User: The target is Plasmid stabilization protein: MGVLIQEAASFRLDEIYRYTRDTWGDDQAEKYITGLWIEMQGASSRPVPAEFGVNGYFFRYQSHFVYWRRLSSGDIGIVTILHQRMHQIAQLKDEFGD

The starting antibody Fv, with heavy (HC) and light (LC) chains each numbered sequentially: VH: EVQLVQSGAEVKKPGSSVKVSCKASGGSFSTSIISWVRQAPGQGLEWMGVIIVAYRKTNYAQKFQGRVTITADESTSTAYMELSSLRSEDTAVYYCAREQLGPGGGPSWGQGTLVTVSS VL: NFMLTQPHSVSESPGKTVTISCTRSSGSIGAFAVQWYQQRPGSAPTTVIYEDNKRPSGVPDRFSGSIDSSSNSASLTISGLKTEDEADYYCQSLDLYSTDDVFGGGTKLTVL

Computed backbone of the complex, before any changes:
Amino acid sequence: MGVLIQEAASFRLDEIYRYTRDTWGDDQAEKYITGLWIEMQGASSRPVPAEFGVNGYFFRYQSHFVYWRRLSSGDIGIVTILHQRMHQIAQLKDEFGD
Amino acid sequence: EVQLVQSGAEVKKPGSSVKVSCKASGGSFSTSIISWVRQAPGQGLEWMGVIIVAYRKTNYAQKFQGRVTITADESTSTAYMELSSLRSEDTAVYYCAREQLGPGGGPSWGQGTLVTVSS
Amino acid sequence: NFMLTQPHSVSESPGKTVTISCTRSSGSIGAFAVQWYQQRPGSAPTTVIYEDNKRPSGVPDRFSGSIDSSSNSASLTISGLKTEDEADYYCQSLDLYSTDDVFGGGTKLTVL
Repeated sequence: MGVLIQEAASFRLDEIYRYTRDTWGDDQAEKYITGLWIEMQGASSRPVPAEFGVNGYFFRYQSHFVYWRRLSSGDIGIVTILHQRMHQIAQLKDEFGD
Repeated sequence: EVQLVQSGAEVKKPGSSVKVSCKASGGSFSTSIISWVRQAPGQGLEWMGVIIVAYRKTNYAQKFQGRVTITADESTSTAYMELSSLRSEDTAVYYCAREQLGPGGGPSWGQGTLVTVSS
Repeated sequence: NFMLTQPHSVSESPGKTVTISCTRSSGSIGAFAVQWYQQRPGSAPTTVIYEDNKRPSGVPDRFSGSIDSSSNSASLTISGLKTEDEADYYCQSLDLYSTDDVFGGGTKLTVL
């Protein structure tokens, strides 16, 4: 069972890396992205349904919410990653596609 | 090192407006999230609103909807809060607080701006 | 919207441990990051805990934060209490739907 990073989530990871690096340096950016990746690997063992009417699951990592779904392959797909200050419902409607 | 420097104290008459500035240094201003919080004498902290600079999106507390306007100027790394139709109960210290759109060390706070509304 | 309820005041002797609670009235306390701010008289607030249990640089490790899902509350714990810790302390979290900040009412800590 693997973890696939979908296009929107990949863009968000690049965005998070660049913002964190520019503010806190390379080491902090690398640490944060590594932490997100580690949590993604375990997401399917403790699924928490998203509350916003989308067909999927989520978890919180520090200041971000990570949204994921089960794929027909048996893998999990990371759909998007949103900062807690972003309007979750509006962004999920646009990016989750459900 | 992140610092926020606010404009100086102001004395205003009821019915007028005040515009408080908050200049940020250090870090990226474009990824800043700037909140405005006030504190009336002897009272707790009261949230007024926020701007997410990168998306130019604002959100205002319902209590202040229609009276507050929060803006940001990226060329000067400065956020502004304007409160109109001032009343005596608007006398407070007004703070800005900054956090980043990415992960961070929590909000940094400005030094505060005393606004006195006297009739 | 929801409320964050804190005790109005707490007091304790130097060297002891104090815990300040912050109870959320609706929605899960763990859903959004909880911040804790220290405010000394006449001064701006400063962040002592962010993202539930993390300390900004320069904040001593005797400050700690925790979440209790069963009571739907957050706690700020200050061990090895010092007279300089005498201040007002505020918790803060976000509302899920409006993204409004919500502050607790504040707790006055007295160090006797």

Advisor: All structures and effects on binding here are a model's predictions, with nothing measured in an assay.

User: What does HC L101->P do in the first trial?

Advisor: It is predicted to bind worse. In CDR-H3, leucine rests against target Y19 and H83 and makes a backbone hydrogen bond to H83. The proline variant cannot be placed reliably, so its contacts are unknown, but a shorter side chain and constrained backbone may spoil that fit. The start remains the running best.

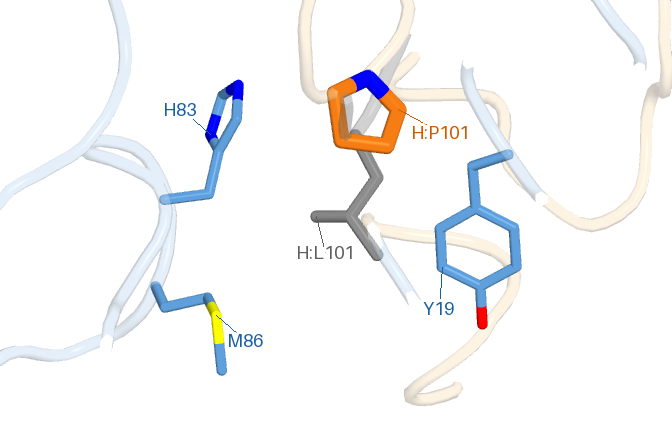
HC L101->P laid onto the earlier pose, with the old side chain gray, the new one orange and target Y19, H83 and M86 blue. Each close-up shows one of several predicted models, with close polar atoms joined by dashes; only those that persist from model to model count as bonds in the text.

User: And HC L101->T?

Advisor: This swap is also predicted to be deleterious, again without a trustworthy pose. Threonine lacks proline's backbone constraint, so the shared problem may be losing leucine's hydrophobic reach toward target Y19 and H83. Leucine stays.

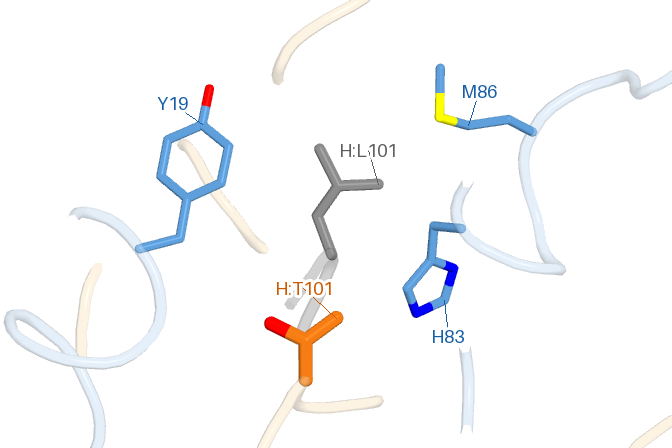
HC L101->T laid onto the earlier pose, beside target Y19, H83 and M86.

User: What about LC L96->D, in CDR-L3?

Advisor: It is predicted to be neutral and is not kept. Leucine lies against target F52, whereas aspartate only grazes target F52 and H87. LC F32 and LC T99 gain contact with target H87, which may offset the lost hydrophobic packing.

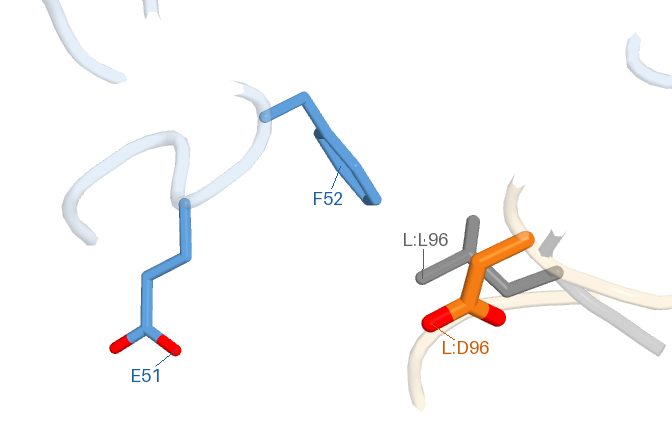
LC L96->D, near target E51 and F52.

User: How does LC L96->F compare?

Advisor: It is predicted to bind about as well as the running best. The ring keeps target F52 and reaches F65, but backbone hydrogen bonds from HC L101 to target H83 and from LC F32 to target R60 disappear. Gains and losses may cancel, and leucine is retained.

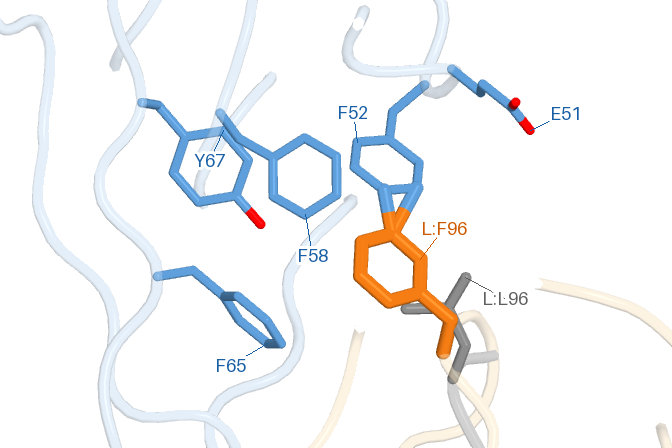
LC L96->F among target E51, F52, F58, F65 and Y67.

User: What happens with HC I52->E, in CDR-H2?

Advisor: The swap is computed to be unfavorable and is dropped. Isoleucine sits against target R85. Glutamate could in principle pair with arginine, but no dependable pose emerges. Since HC E99 and LC D101 already form salt bridges with that arginine, another acid may crowd like charges while removing nonpolar contact.

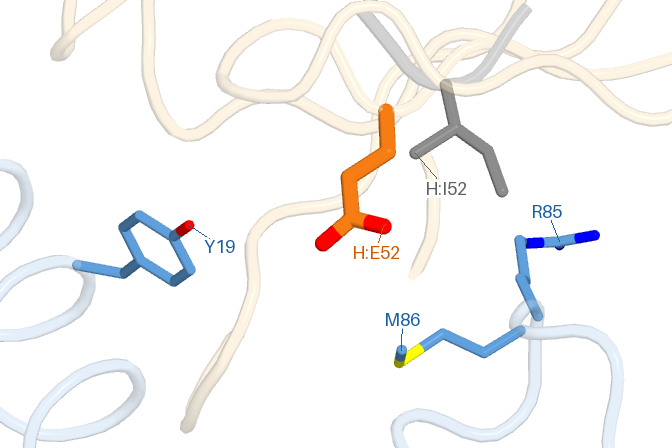
HC I52->E, with target Y19, R85 and M86.

User: And LC Y97->Q?

Advisor: Predicted binding is essentially unchanged. This CDR-L3 tyrosine only brushes target E51 and I89, and glutamine just skims I89, so there seems little to lose in this design. Tyrosine stays.

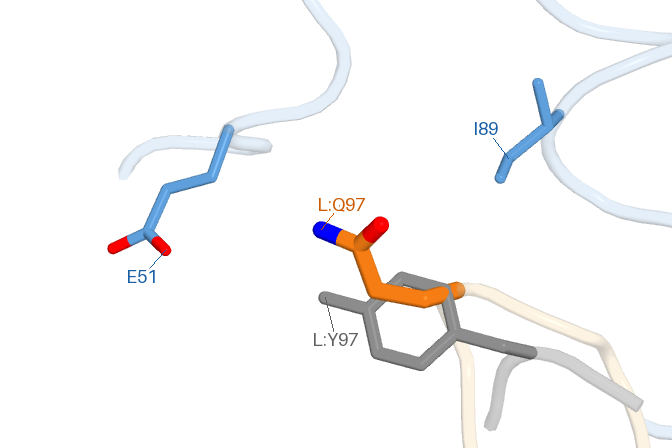
LC Y97->Q, near target E51 and I89.

User: What does the trial of HC Q100->F show?

Advisor: This variant is predicted to bind better and becomes the running best. The CDR-H3 glutamine contacts target T23, while phenylalanine covers both T23 and W24. An aromatic ring plausibly suits this helical patch by offering the tryptophan a broad nonpolar face. The gain comes despite a lost hydrogen bond between HC Y55 and target R12.

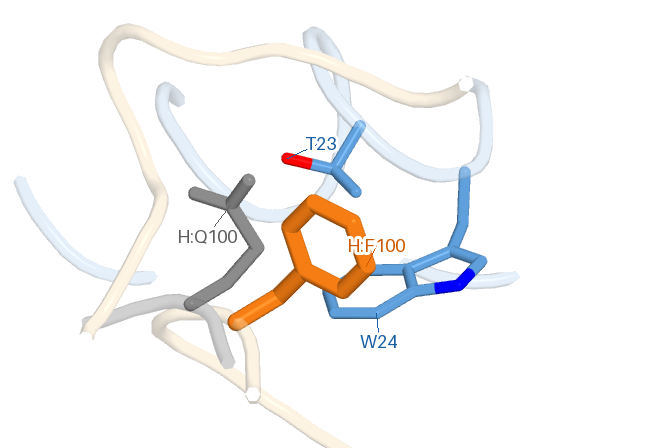
HC Q100->F, beside target T23 and W24.

User: On that background, what does LC D101->V do?

Advisor: It is predicted to destabilize the complex. The CDR-L3 aspartate forms a salt bridge with target R85, which uncharged valine hardly reaches. Elsewhere, LC Y97 loses contact with target F52, and HC F100 gains a backbone hydrogen bond to target H83. The missing charge pair is the likeliest cause, and aspartate stays.

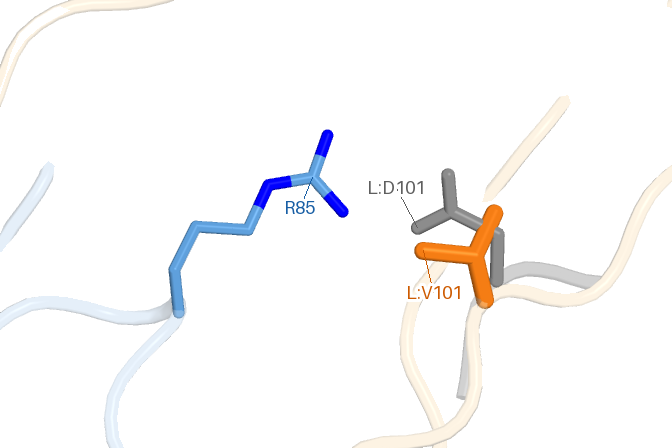
LC D101->V, next to target R85.

User: What about HC F100->W?

Advisor: The swap is predicted to be neutral. Tryptophan keeps target T23 and adds a backbone hydrogen bond to target H83, but gives up phenylalanine's contact with target W24. The larger ring apparently makes an even trade, so HC F100 carries forward.

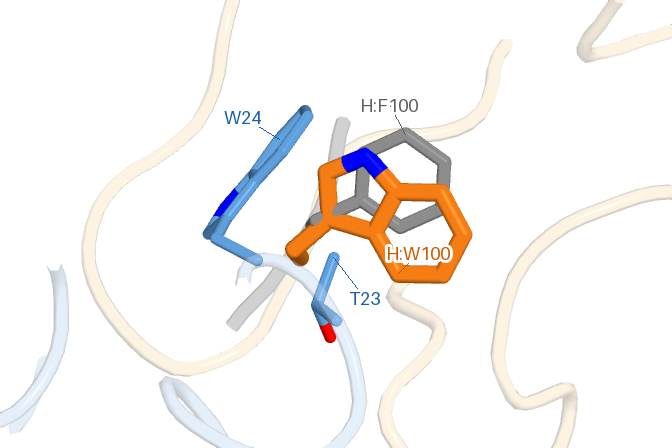
HC F100->W, with target T23 and W24.

User: And LC G30->Y, in CDR-L1?

Advisor: It is computed to be neither favorable nor unfavorable. On this background, glycine and tyrosine alike make only glancing contact with target R60, so the ring seems to find no partner. LC F32 loses its backbone hydrogen bond to that arginine at no evident cost. Glycine remains.

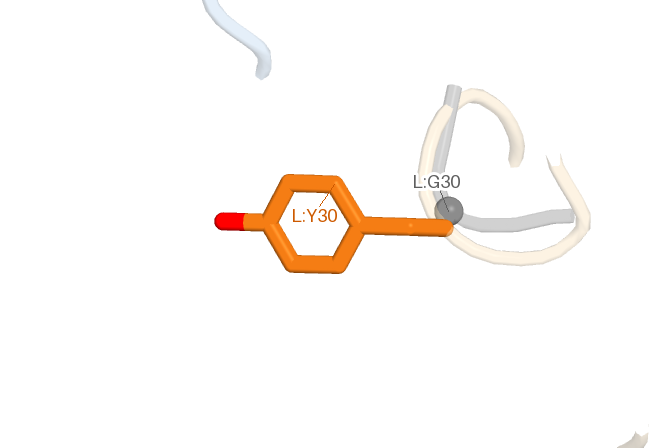
LC G30->Y, with no target residue close enough to be drawn.

User: How does HC I52->F fare?

Advisor: It is predicted to bind about the same and is not adopted. Both side chains lie against target R85 and M86 here. HC E99 gains packing with target R85 and LC F32 with target Q88, while LC Y97 parts from target F52. Together with the glutamate result, this suggests that hydrophobic character matters more than exact shape at HC 52.

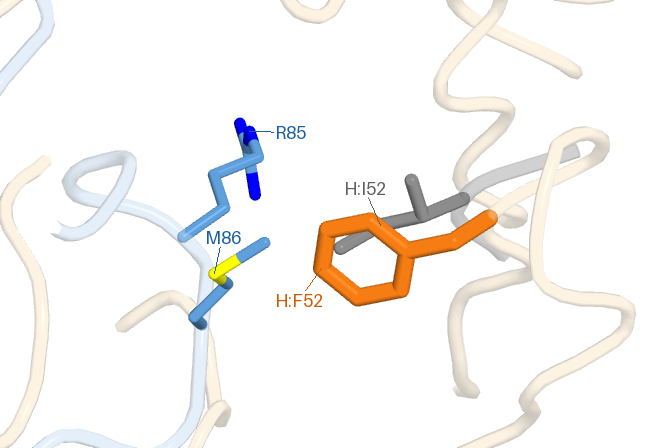
HC I52->F, beside target R85 and M86.

User: What does HC G102->S do?

Advisor: It is predicted to bind far better and becomes the running best. The CDR-H3 glycine offers just a backbone hydrogen bond to target S63. Serine instead nestles against target Y19 and T20, hydrogen-bonds to T20 and makes a backbone hydrogen bond to target W24. A small hydroxyl side chain appears well matched to this spot on the helix.

The surroundings shift too. HC P103 leaves target T20 for Q62 and S63, and LC G30 gains a backbone hydrogen bond to target R60, while HC I52 loses packing with target M86 and HC Y55 with target E15. Some of the benefit may therefore come from reseating the loop.

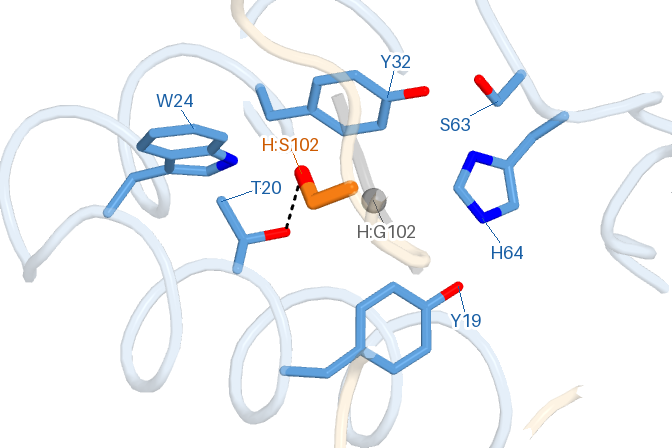
HC G102->S among target Y19, T20, W24, Y32, S63 and H64.

User: What about LC A31->Y?

Advisor: This CDR-L1 swap is predicted to be neutral. Tyrosine preserves alanine's backbone hydrogen bond to target R60 and adds contact with target V48 and F58. However, LC Y97 loses a hydrogen bond to target E51, possibly cancelling the gain. The running best is unchanged.

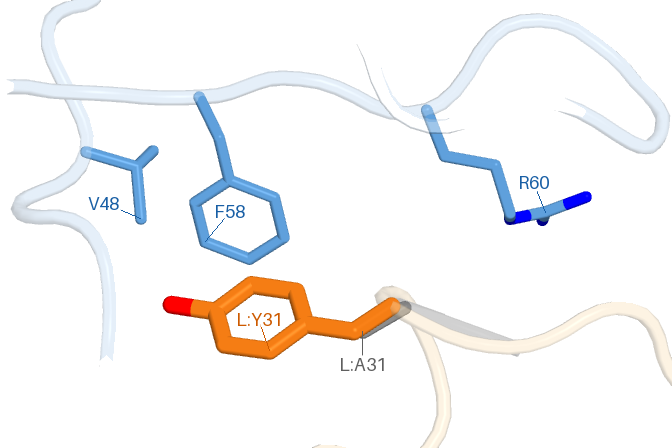
LC A31->Y, near target V48, F58 and R60.

User: And HC P103->H, in CDR-H3?

Advisor: It is predicted to be deleterious, so proline stays. Proline fits against target Y32, Q62 and S63. Histidine keeps Y32, hydrogen-bonds to Q62 and makes a backbone hydrogen bond to target W24, but loses the packing with Q62 and S63. LC E51 also loses its salt bridge to target R60 and hydrogen bond to target S63. Proline's compact, rigid ring may be worth more here than the new polar bonds.

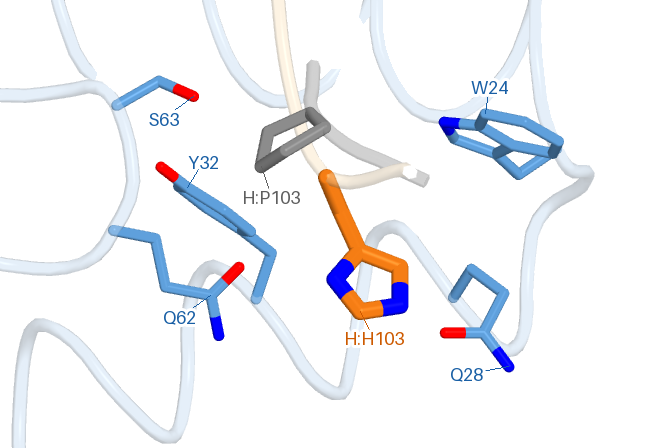
HC P103->H, with target W24, Q28, Y32, Q62 and S63.

User: What happens with LC A31->F?

Advisor: It is predicted to stabilize the complex and becomes the running best. Phenylalanine retains the backbone hydrogen bond to target R60 and settles among target F52, F58 and F65. Of that aromatic cluster, tyrosine engages only F58, perhaps because its hydroxyl is harder to bury.

LC F32 also gains a backbone hydrogen bond to target R60, LC T99 meets target H87, and LC L96 exchanges target F65 for I89. LC E51 loses the same bonds as in the histidine trial, so their loss alone probably does not explain that outcome.

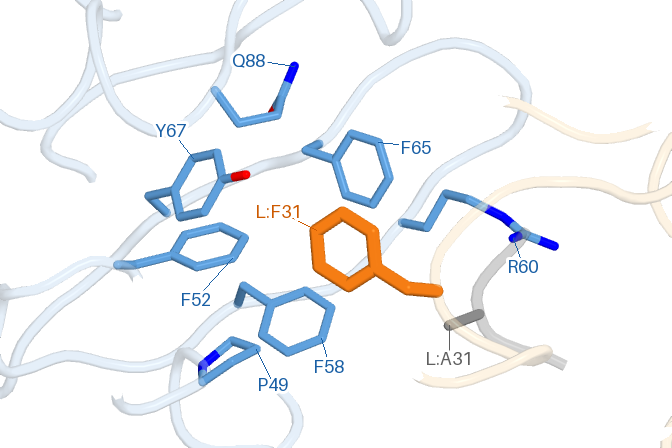
LC A31->F among target P49, F52, F58, R60, F65, Y67 and Q88.

User: Which design is best overall?

Advisor: The one carrying HC Q100->F + HC G102->S + LC A31->F, which is predicted to bind far better than the start, with a confidently modelled interface.

Its sequence: VH: EVQLVQSGAEVKKPGSSVKVSCKASGGSFSTSIISWVRQAPGQGLEWMGVIIVAYRKTNYAQKFQGRVTITADESTSTAYMELSSLRSEDTAVYYCAREFLSPGGGPSWGQGTLVTVSS VL: NFMLTQPHSVSESPGKTVTISCTRSSGSIGFFAVQWYQQRPGSAPTTVIYEDNKRPSGVPDRFSGSIDSSSNSASLTISGLKTEDEADYYCQSLDLYSTDDVFGGGTKLTVL

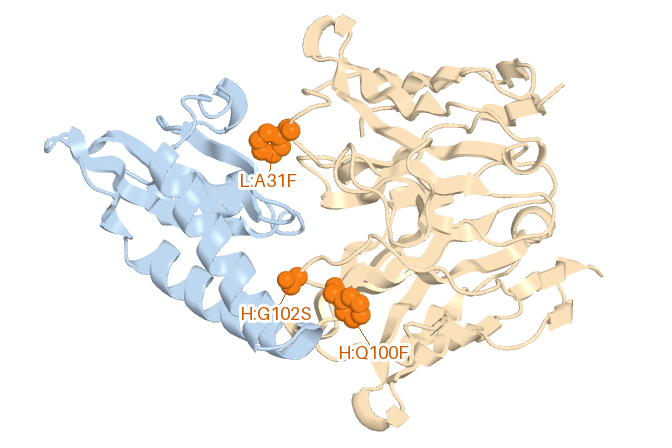
The whole final complex, with the target pale blue, the binder pale orange and side chains that differ from the start as orange spheres.

User: What does this target want from a binder?

Advisor: The predictions favor a CDR-H3 fitted closely to the target's Y19 to W24 stretch. That means an aromatic ring at HC 100, leucine at HC 101 against target Y19 and H83, and especially serine at HC 102, bonding to target T20. Proline at HC 103 suits the neighboring target Y32, Q62 and S63.

Around target R85, they favor salt bridges from LC D101 and HC E99, though the latter is never varied, with a hydrophobic residue at HC 52. The target's F52, F58 and F65 cluster suits phenylalanine at LC 31, while the CDR-L1 backbone and LC D52 hold target R60.

They disfavor proline or threonine at HC 101, glutamate at HC 52, histidine at HC 103 and valine in place of the acid at LC 101. The swaps tried at LC 30, 96 and 97 make little predicted difference, and extra bulk seems to help only where it meets a matching surface without costing too much elsewhere.